User: How can a small protein grip a surface where aromatic and aliphatic side chains lie among charged ones? The target is the Pseudomonas DNA sulfur modification protein DndE, or possibly one domain of it.

Target: MMIRTLHLSERAKEQLVRLKRLTGFRNWNVLCRWALCTSLSDPSPVSQQKIMTDSNVELSWAVLTGEWGEVYEQLLYERCELEGVEPSPDGMHELLIRHVHRGIGMLGAEIRGQGVSLMLRAAVGEPQ

Starting minibinder: MLDKYDERIFKLFIKKIKKNFGIDEDDEEFDKEVKKYVKEESFYDFMVMYLKYRPAFFDDDDDQ

Predicted complex (target, then binder):
Amino acid sequence: MMIRTLHLSERAKEQLVRLKRLTGFRNWNVLCRWALCTSLSDPSPVSQQKIMTDSNVELSWAVLTGEWGEVYEQLLYERCELEGVEPSPDGMHELLIRHVHRGIGMLGAEIRGQGVSLMLRAAVGEPQ
Amino acid sequence: MLDKYDERIFKLFIKKIKKNFGIDEDDEEFDKEVKKYVKEESFYDFMVMYLKYRPAFFDDDDDQ
Repeated sequence: MMIRTLHLSERAKEQLVRLKRLTGFRNWNVLCRWALCTSLSDPSPVSQQKIMTDSNVELSWAVLTGEWGEVYEQLLYERCELEGVEPSPDGMHELLIRHVHRGIGMLGAEIRGQGVSLMLRAAVGEPQ
Repeated sequence: MLDKYDERIFKLFIKKIKKNFGIDEDDEEFDKEVKKYVKEESFYDFMVMYLKYRPAFFDDDDDQ
């Protein structure tokens, strides 16, 4: 319900700049949504390693989720339960940070892998 | 009856999907397909899968 602003690490920012070039998406929020859902589709628990959110890139919850905020909140709530994290505002915010950062890395790998050309065609309307 | 998920969120999610694809609100065929998937997989997985690919189709004119 009260998910705080998402702040990114410098490494994640650099990865997103590359992803913007590769995908043609113009906005941070689109790539961060994609990254979040990519990580949430992986059943593996996200690492508890500390993430330094030291970049100047931040997205409010409204900017990140658009009109789908309640659905994204439900996903984080259920993910907390799956990973044994208290589904409090703090717990959901922590998983948001971790899953977005893992997802950004995973998107880079998926763009190299199978199925990426289909997603890129859908995103830009045709293959490049 | 749908297994073990928030029916309000399901109805909200389906309504938004139909709107995004231009599917008639009364189109029961889409509802049947989603219900089949949810019975075999999970509603969580279905939501994640849809949202993962949604930016590719619909976010060019989203609230920017």

Expert: It must cover nonpolar surface without stranding charges away from water. The starting design has no reliable docked position. All structures and binding effects here are computed estimates, untested by experiment. Each trial modifies the template, meaning the best design so far.

User: What does P55->A/A56->Q do?

Expert: It is predicted to boost binding greatly and becomes the template. In helix 3, A55 now rests against target R33 and W34, and Q56 against W34. Removing proline plausibly steadies the helix, though neither substitution is tested alone.

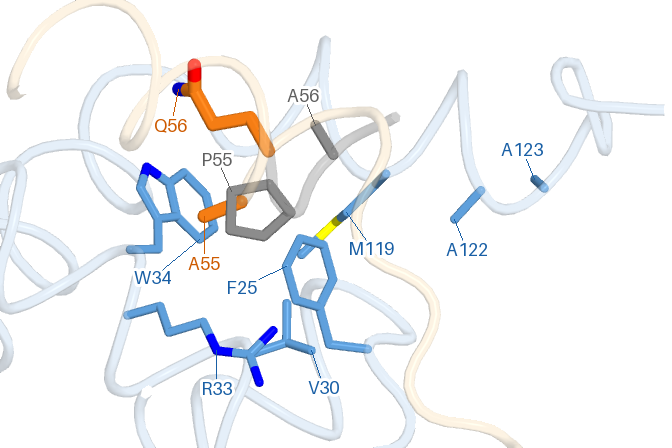
P55->A/A56->Q near target R33 and W34, with old side chains gray, new ones orange and target residues blue. Only one of the repeated predictions is pictured each time, with dashes for its possible hydrogen bonds; only those that persist from model to model count as bonds in the text.

User: And L51->F/D61->E?

Expert: This variant is predicted to bind far worse. In the template, helix 3's L51 nestles against target W68 and Y72, while loop residue D61 meets target N27 and V30. No dependable pose survives, perhaps because phenylalanine crowds the aromatic rings.

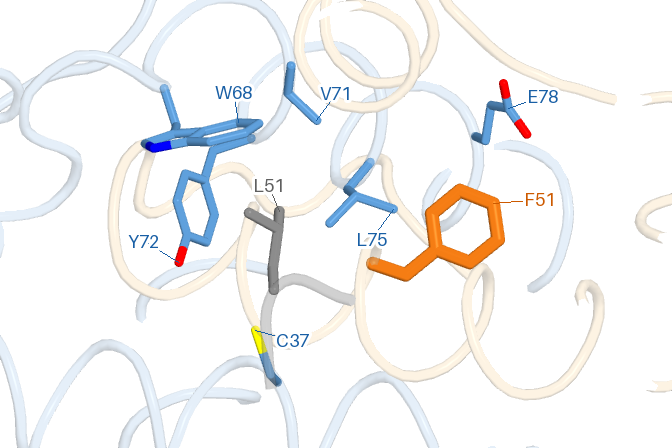
L51->F overlaid on the template's pose, near target W68 and Y72.

User: What about L12->N/Y44->V/Y50->W?

Expert: These are predicted to diminish binding sharply, leaving placement uncertain. Helix 1's L12 touches target E70, and helix 3's Y50 touches W68. Y44, also in helix 3, lies against target L75, E78, R79 and L82, hydrogen bonding to R79 and the L40 backbone. Valine offers neither that reach nor a hydroxyl.

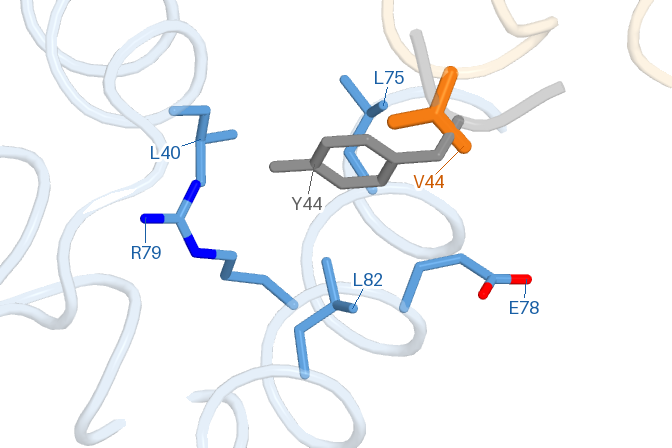
Y44->V near target L40, L75 and R79.

User: How does F13->Y/K16->R/R54->E fare?

Expert: Far worse binding is predicted, without a settled pose. F13 and K16 in helix 1 and R54 in helix 3 surround target W68; F13 also meets V71, and K16 pairs with E67. An added hydroxyl or acid may suit this nonpolar patch poorly.

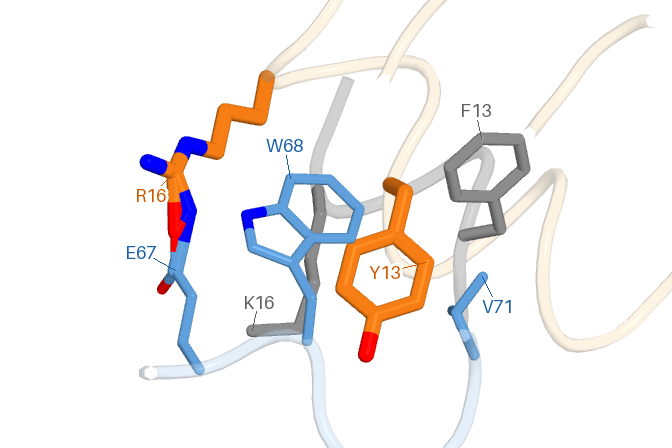
F13->Y/K16->R near target E67, W68 and V71.

User: What follows from R8->K/I9->E/K16->L?

Expert: This helix 1 set is predicted to diminish binding. Position 8 loses its salt bridge to target E70, and position 9 its packing on Q74. L16 keeps W68 but gives up lysine's bonds to E67. Binder F13 also leaves W68, and M47 leaves Q74.

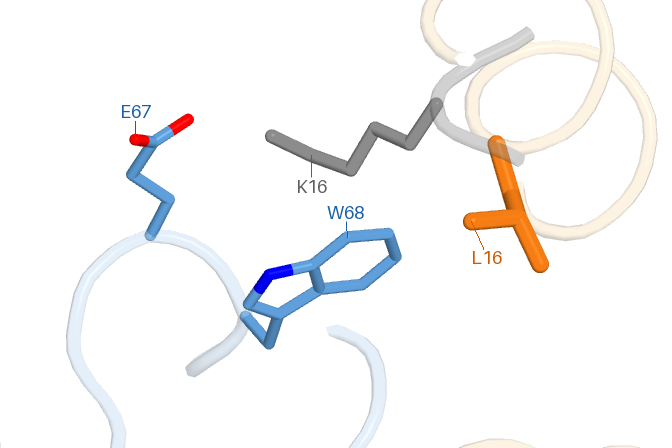
K16->L beside target E67 and W68.

User: And K16->L/R54->K/Q64->N?

Expert: The variant is predicted to bind better and becomes the template. L16 lies against target E67 and W68, while binder I17 gains W68, and K19 and K52 form salt bridges to E67 and E110. K54 retains W68 despite approaching positive R33; the tail's N64 only grazes the target. Since L16 appears here too, the previous loss more likely arises at positions 8 and 9.

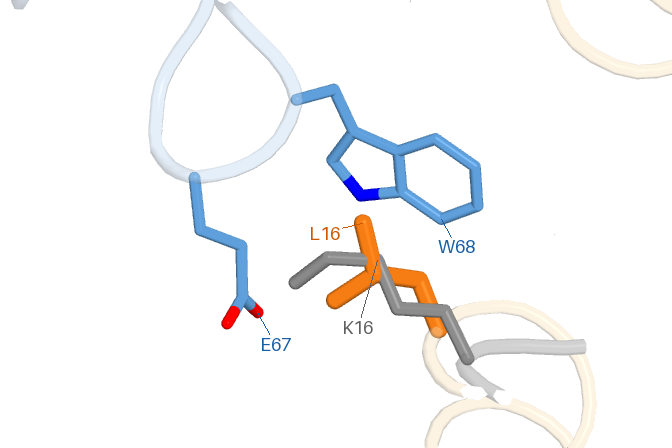
K16->L with target E67 and W68.

User: What happens with F13->N/D60->E?

Expert: Predicted binding drops steeply, and docking becomes unreliable. Asparagine cannot reproduce F13's broad nonpolar contact with target W68 and V71. Loop residue D60 touches target F25 and hydrogen bonds to R26 and N27, a geometry that longer glutamate may disturb.

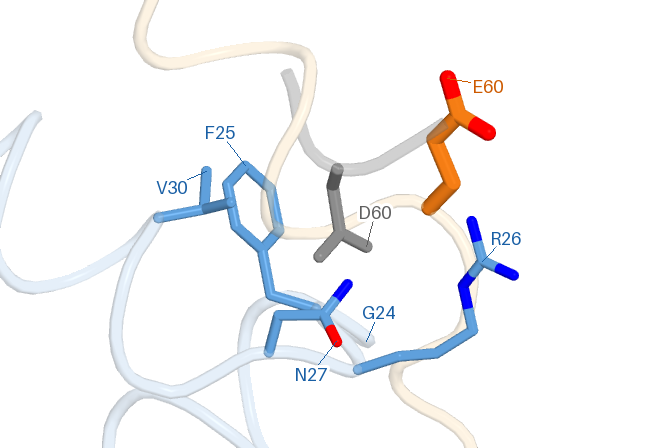
D60->E overlaid on the template's pose, near target F25, R26 and N27.

User: How about F13->W/M47->L/D60->S?

Expert: It is predicted to bind worse. W13 keeps target W68 but loses V71, and S60 forfeits aspartate's hydrogen bonds. In helix 3, L47 preserves methionine's contacts with V71 and L75. Binder Y5 gains Y77 and E78, but R8 loses E70, suggesting that the larger ring shifts helix 1.

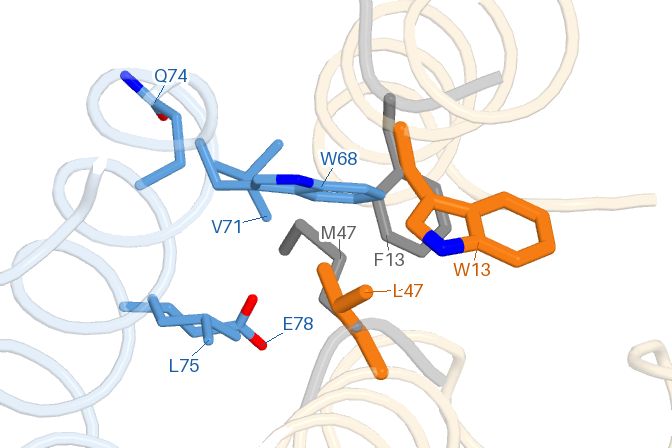
F13->W/M47->L near target W68, V71 and L75.

User: What of L16->Q/Y44->I/D60->E?

Expert: Binding is predicted to diminish greatly, with no clear docking arrangement. Glutamine puts a polar group beside target W68, isoleucine cannot make Y44's side-chain hydrogen bonds, and D60's loop contacts are again at stake. Any could contribute.

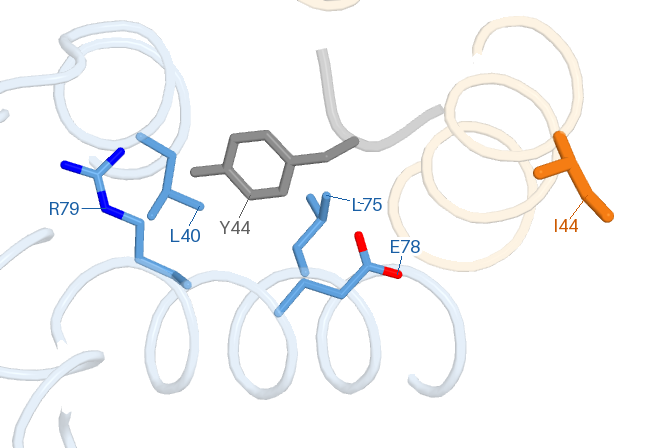
Y44->I overlaid on the template's pose, near target L40, L75 and R79.

User: And Y44->E/V48->T/A55->L?

Expert: This helix 3 variant is predicted to bind much worse and lacks a trustworthy pose. V48 sits among target C37, L40, S41 and L75, mostly nonpolar company for threonine's hydroxyl. Glutamate replaces Y44's ring with a charge near target E78, and leucine may crowd R33 and W34.

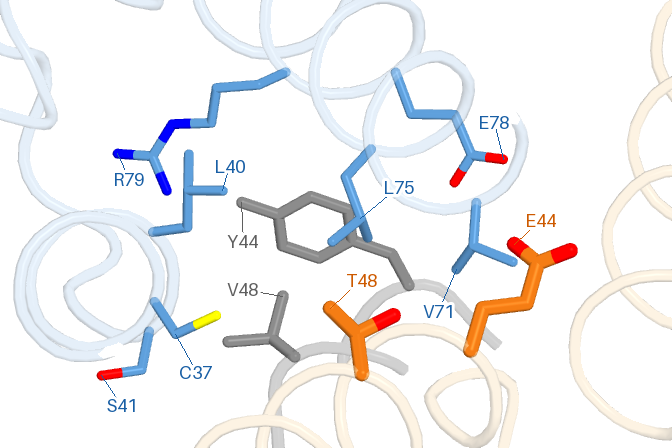
Y44->E/V48->T overlaid on the template's pose, near target C37, L40, L75 and R79.

User: What does L12->I/I14->V/I17->V give?

Expert: These helix 1 substitutions are predicted to boost binding and are carried forward. I12 keeps target E70 but loses V71, V17 still meets W68, and position 14 remains outside the interface. The contacts do not explain the gain.

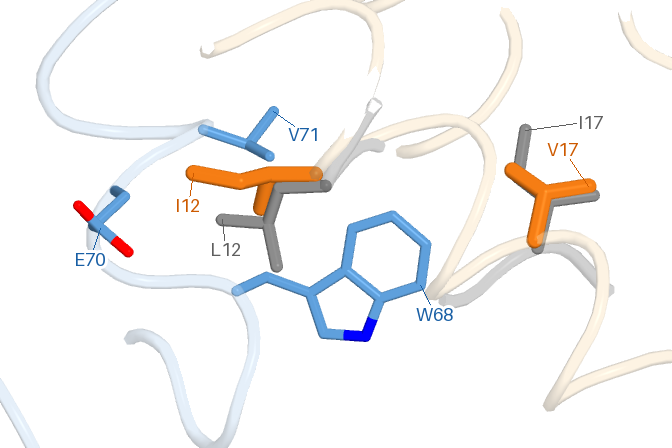
L12->I/I17->V near target W68, E70 and V71.

User: How does K52->F/Q56->G/D63->L compare?

Expert: It is predicted to bind far worse, and its position is unresolved. Helix 3's K52 runs along target W34, C37 and T38 and pairs with E110, which phenylalanine cannot do. Glycine removes Q56's side chain from W34 and may loosen the helix. The tail's D63 has no lasting contact to lose.

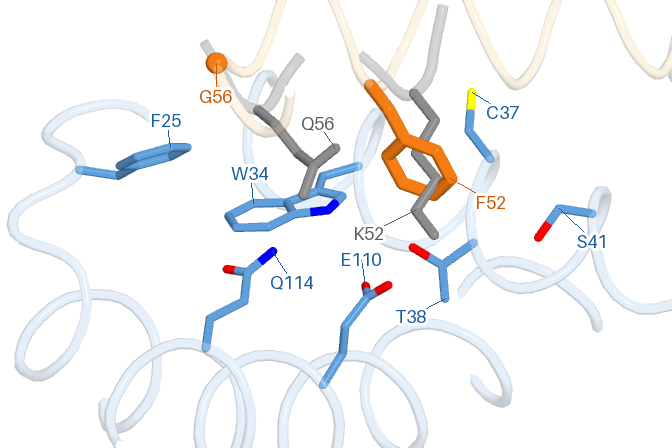
K52->F/Q56->G overlaid on the template's pose, near target W34, T38 and E110.

User: And L2->R/F13->Q/D60->W?

Expert: A large loss of binding is predicted, with no convincing pose. L2, near the binder's start, only brushes target E78. More likely causes are removing F13's ring from W68 and V71, or disrupting D60's hydrogen bonds to R26 and N27.

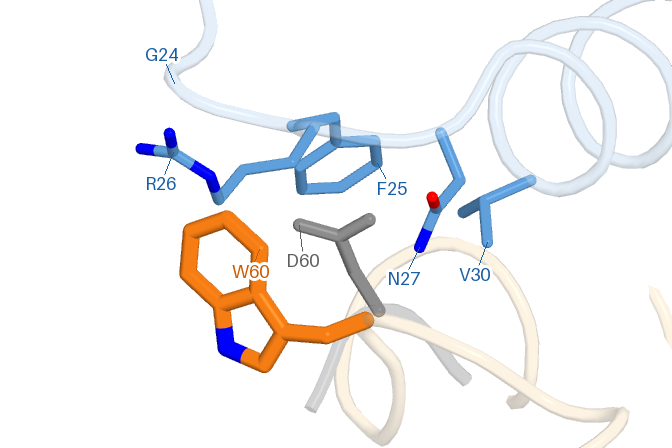
D60->W near target F25, R26 and N27.

User: What comes of Y5->E/D6->Q/D62->E?

Expert: The set is predicted to boost binding and becomes the template. In helix 1, Q6 hydrogen bonds to target E78, plausibly a better partner for an amide than an acid. E5 skims Q74, and the tail's E62 makes no lasting contact. Binder I9 gains V71 and F43 gains Q74 and E78, while Y44 releases E78.

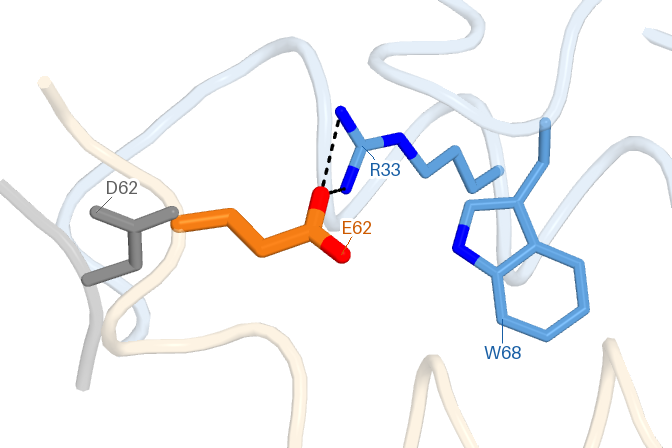
D62->E with target R33 and W68.

User: What about N20->D/D60->K/D61->Y?

Expert: Predicted binding is essentially unchanged, so the template stays. Helix 1's position 20 still just brushes target W68. D60 is only loosely engaged in this template; K60 hydrogen bonds to the T23 backbone and touches F25, while Y61 meets R26. Binder I12 and F43 lose contacts, perhaps offsetting these gains. Aspartate at 60 thus seems replaceable here.

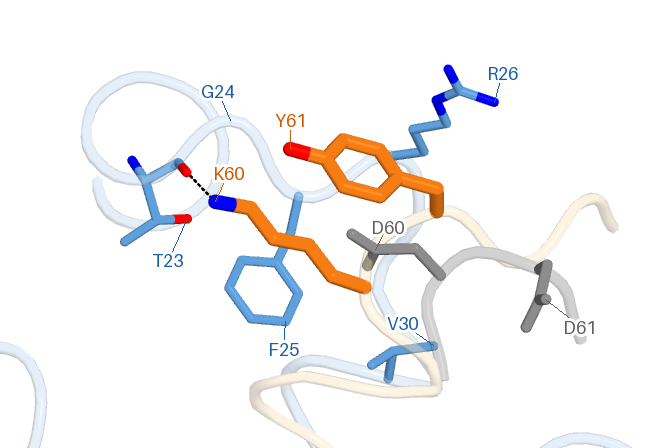
D60->K/D61->Y near target T23, F25 and R26.

User: And R8->I/I9->K/V48->T?

Expert: These are predicted to diminish binding severely, leaving no reliable pose. Isoleucine cannot form R8's salt bridge to target E70, lysine puts charge where I9 covers E70, V71 and Q74, and threonine adds polarity beside L40 and L75.

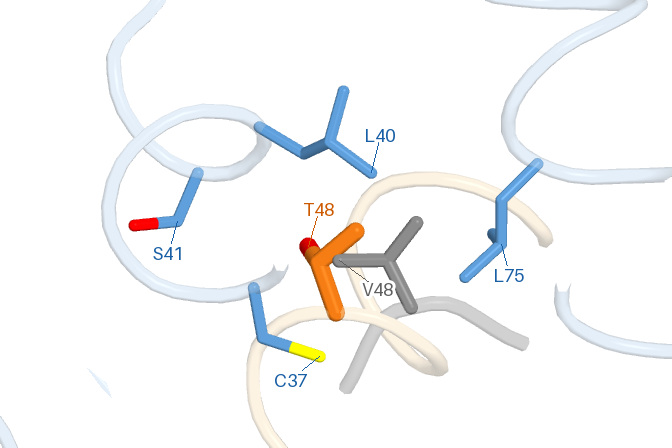
V48->T among target C37, L40, S41 and L75.

User: How does E5->S/Y44->E/V48->T do?

Expert: It is predicted to bind far worse, with docking again uncertain. E5 hardly engages the target, so suspicion falls on making positions 44 and 48 more polar where both cover target L40 and L75.

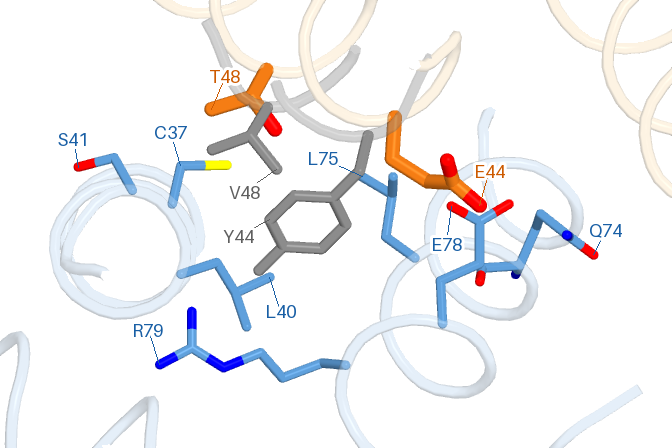
Y44->E/V48->T overlaid on the template's pose, near target L40, L75 and R79.

User: What about N20->A/Y50->M/E62->K?

Expert: Binding is predicted to stay about level, and the template is retained. M50 gives up tyrosine's contact with target W68, and binder I12 loses E70, while positions 20 and 62 remain peripheral. Y50's ring appears dispensable.

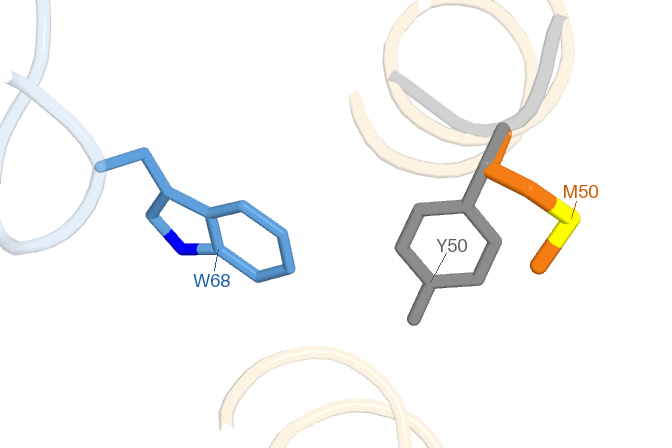
Y50->M near target W68.

User: And E5->L/R8->M?

Expert: The pair is predicted to diminish binding greatly. L5 settles against target Q74, but uncharged M8 loses the E70 salt bridge, and binder F43 leaves E78. Losing that charge pair is the likelier cause, consistent with the other replacements of R8.

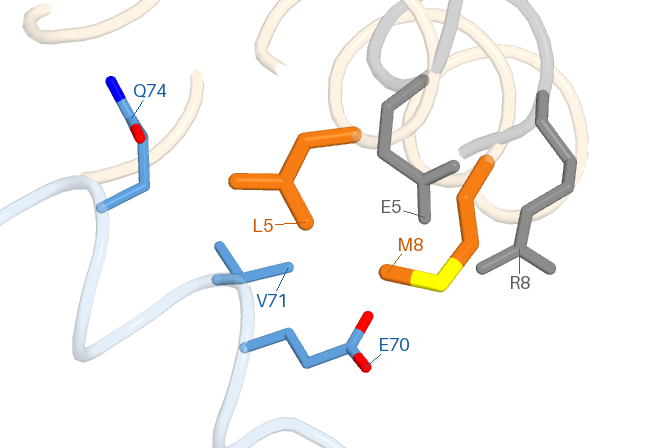
E5->L/R8->M near target E70, V71 and Q74, with the template overlaid on the variant's pose.

User: Which design is best overall, and what does this target want?

Expert: The best carries Y5->E/D6->Q/L12->I/I14->V/K16->L/I17->V/R54->K/P55->A/A56->Q/D62->E/Q64->N. It has a confidently modeled interface and is predicted to bind far better than the start.

Final design: MLDKEQERIFKIFVKLVKKNFGIDEDDEEFDKEVKKYVKEESFYDFMVMYLKYKAQFFDDDEDN

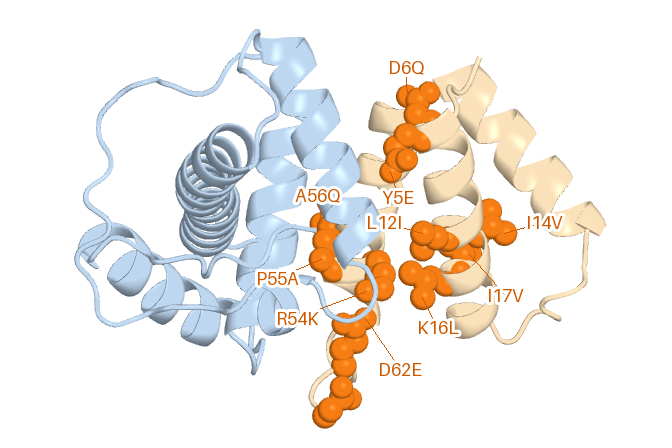
The final complex, with the target pale blue, the binder pale orange and side chains that differ from the start as orange spheres.

The predictions favor a nonpolar core spanning helices 1 and 3, although grouped substitutions leave individual contributions uncertain. Binder F13, L16, V17 and L51 surround target W68, and I9 covers V71. Compact, nonpolar V48 fits beside target L40 and L75, where Y44 supplies both a ring and hydrogen bonding. Small A55 and helix-friendly Q56 suit target W34.

Around that core, they favor polar partners for the target's charges: binder R8 for E70, Q6 for E78, K19 for E67 and D59 for R33. Positions 20, 50 and 62 look more tolerant.

They disfavor replacing R8, F13 or Y44, putting charge at 9 or a hydroxyl at 48, enlarging L51 or A55, and placing proline or glycine near the end of helix 3.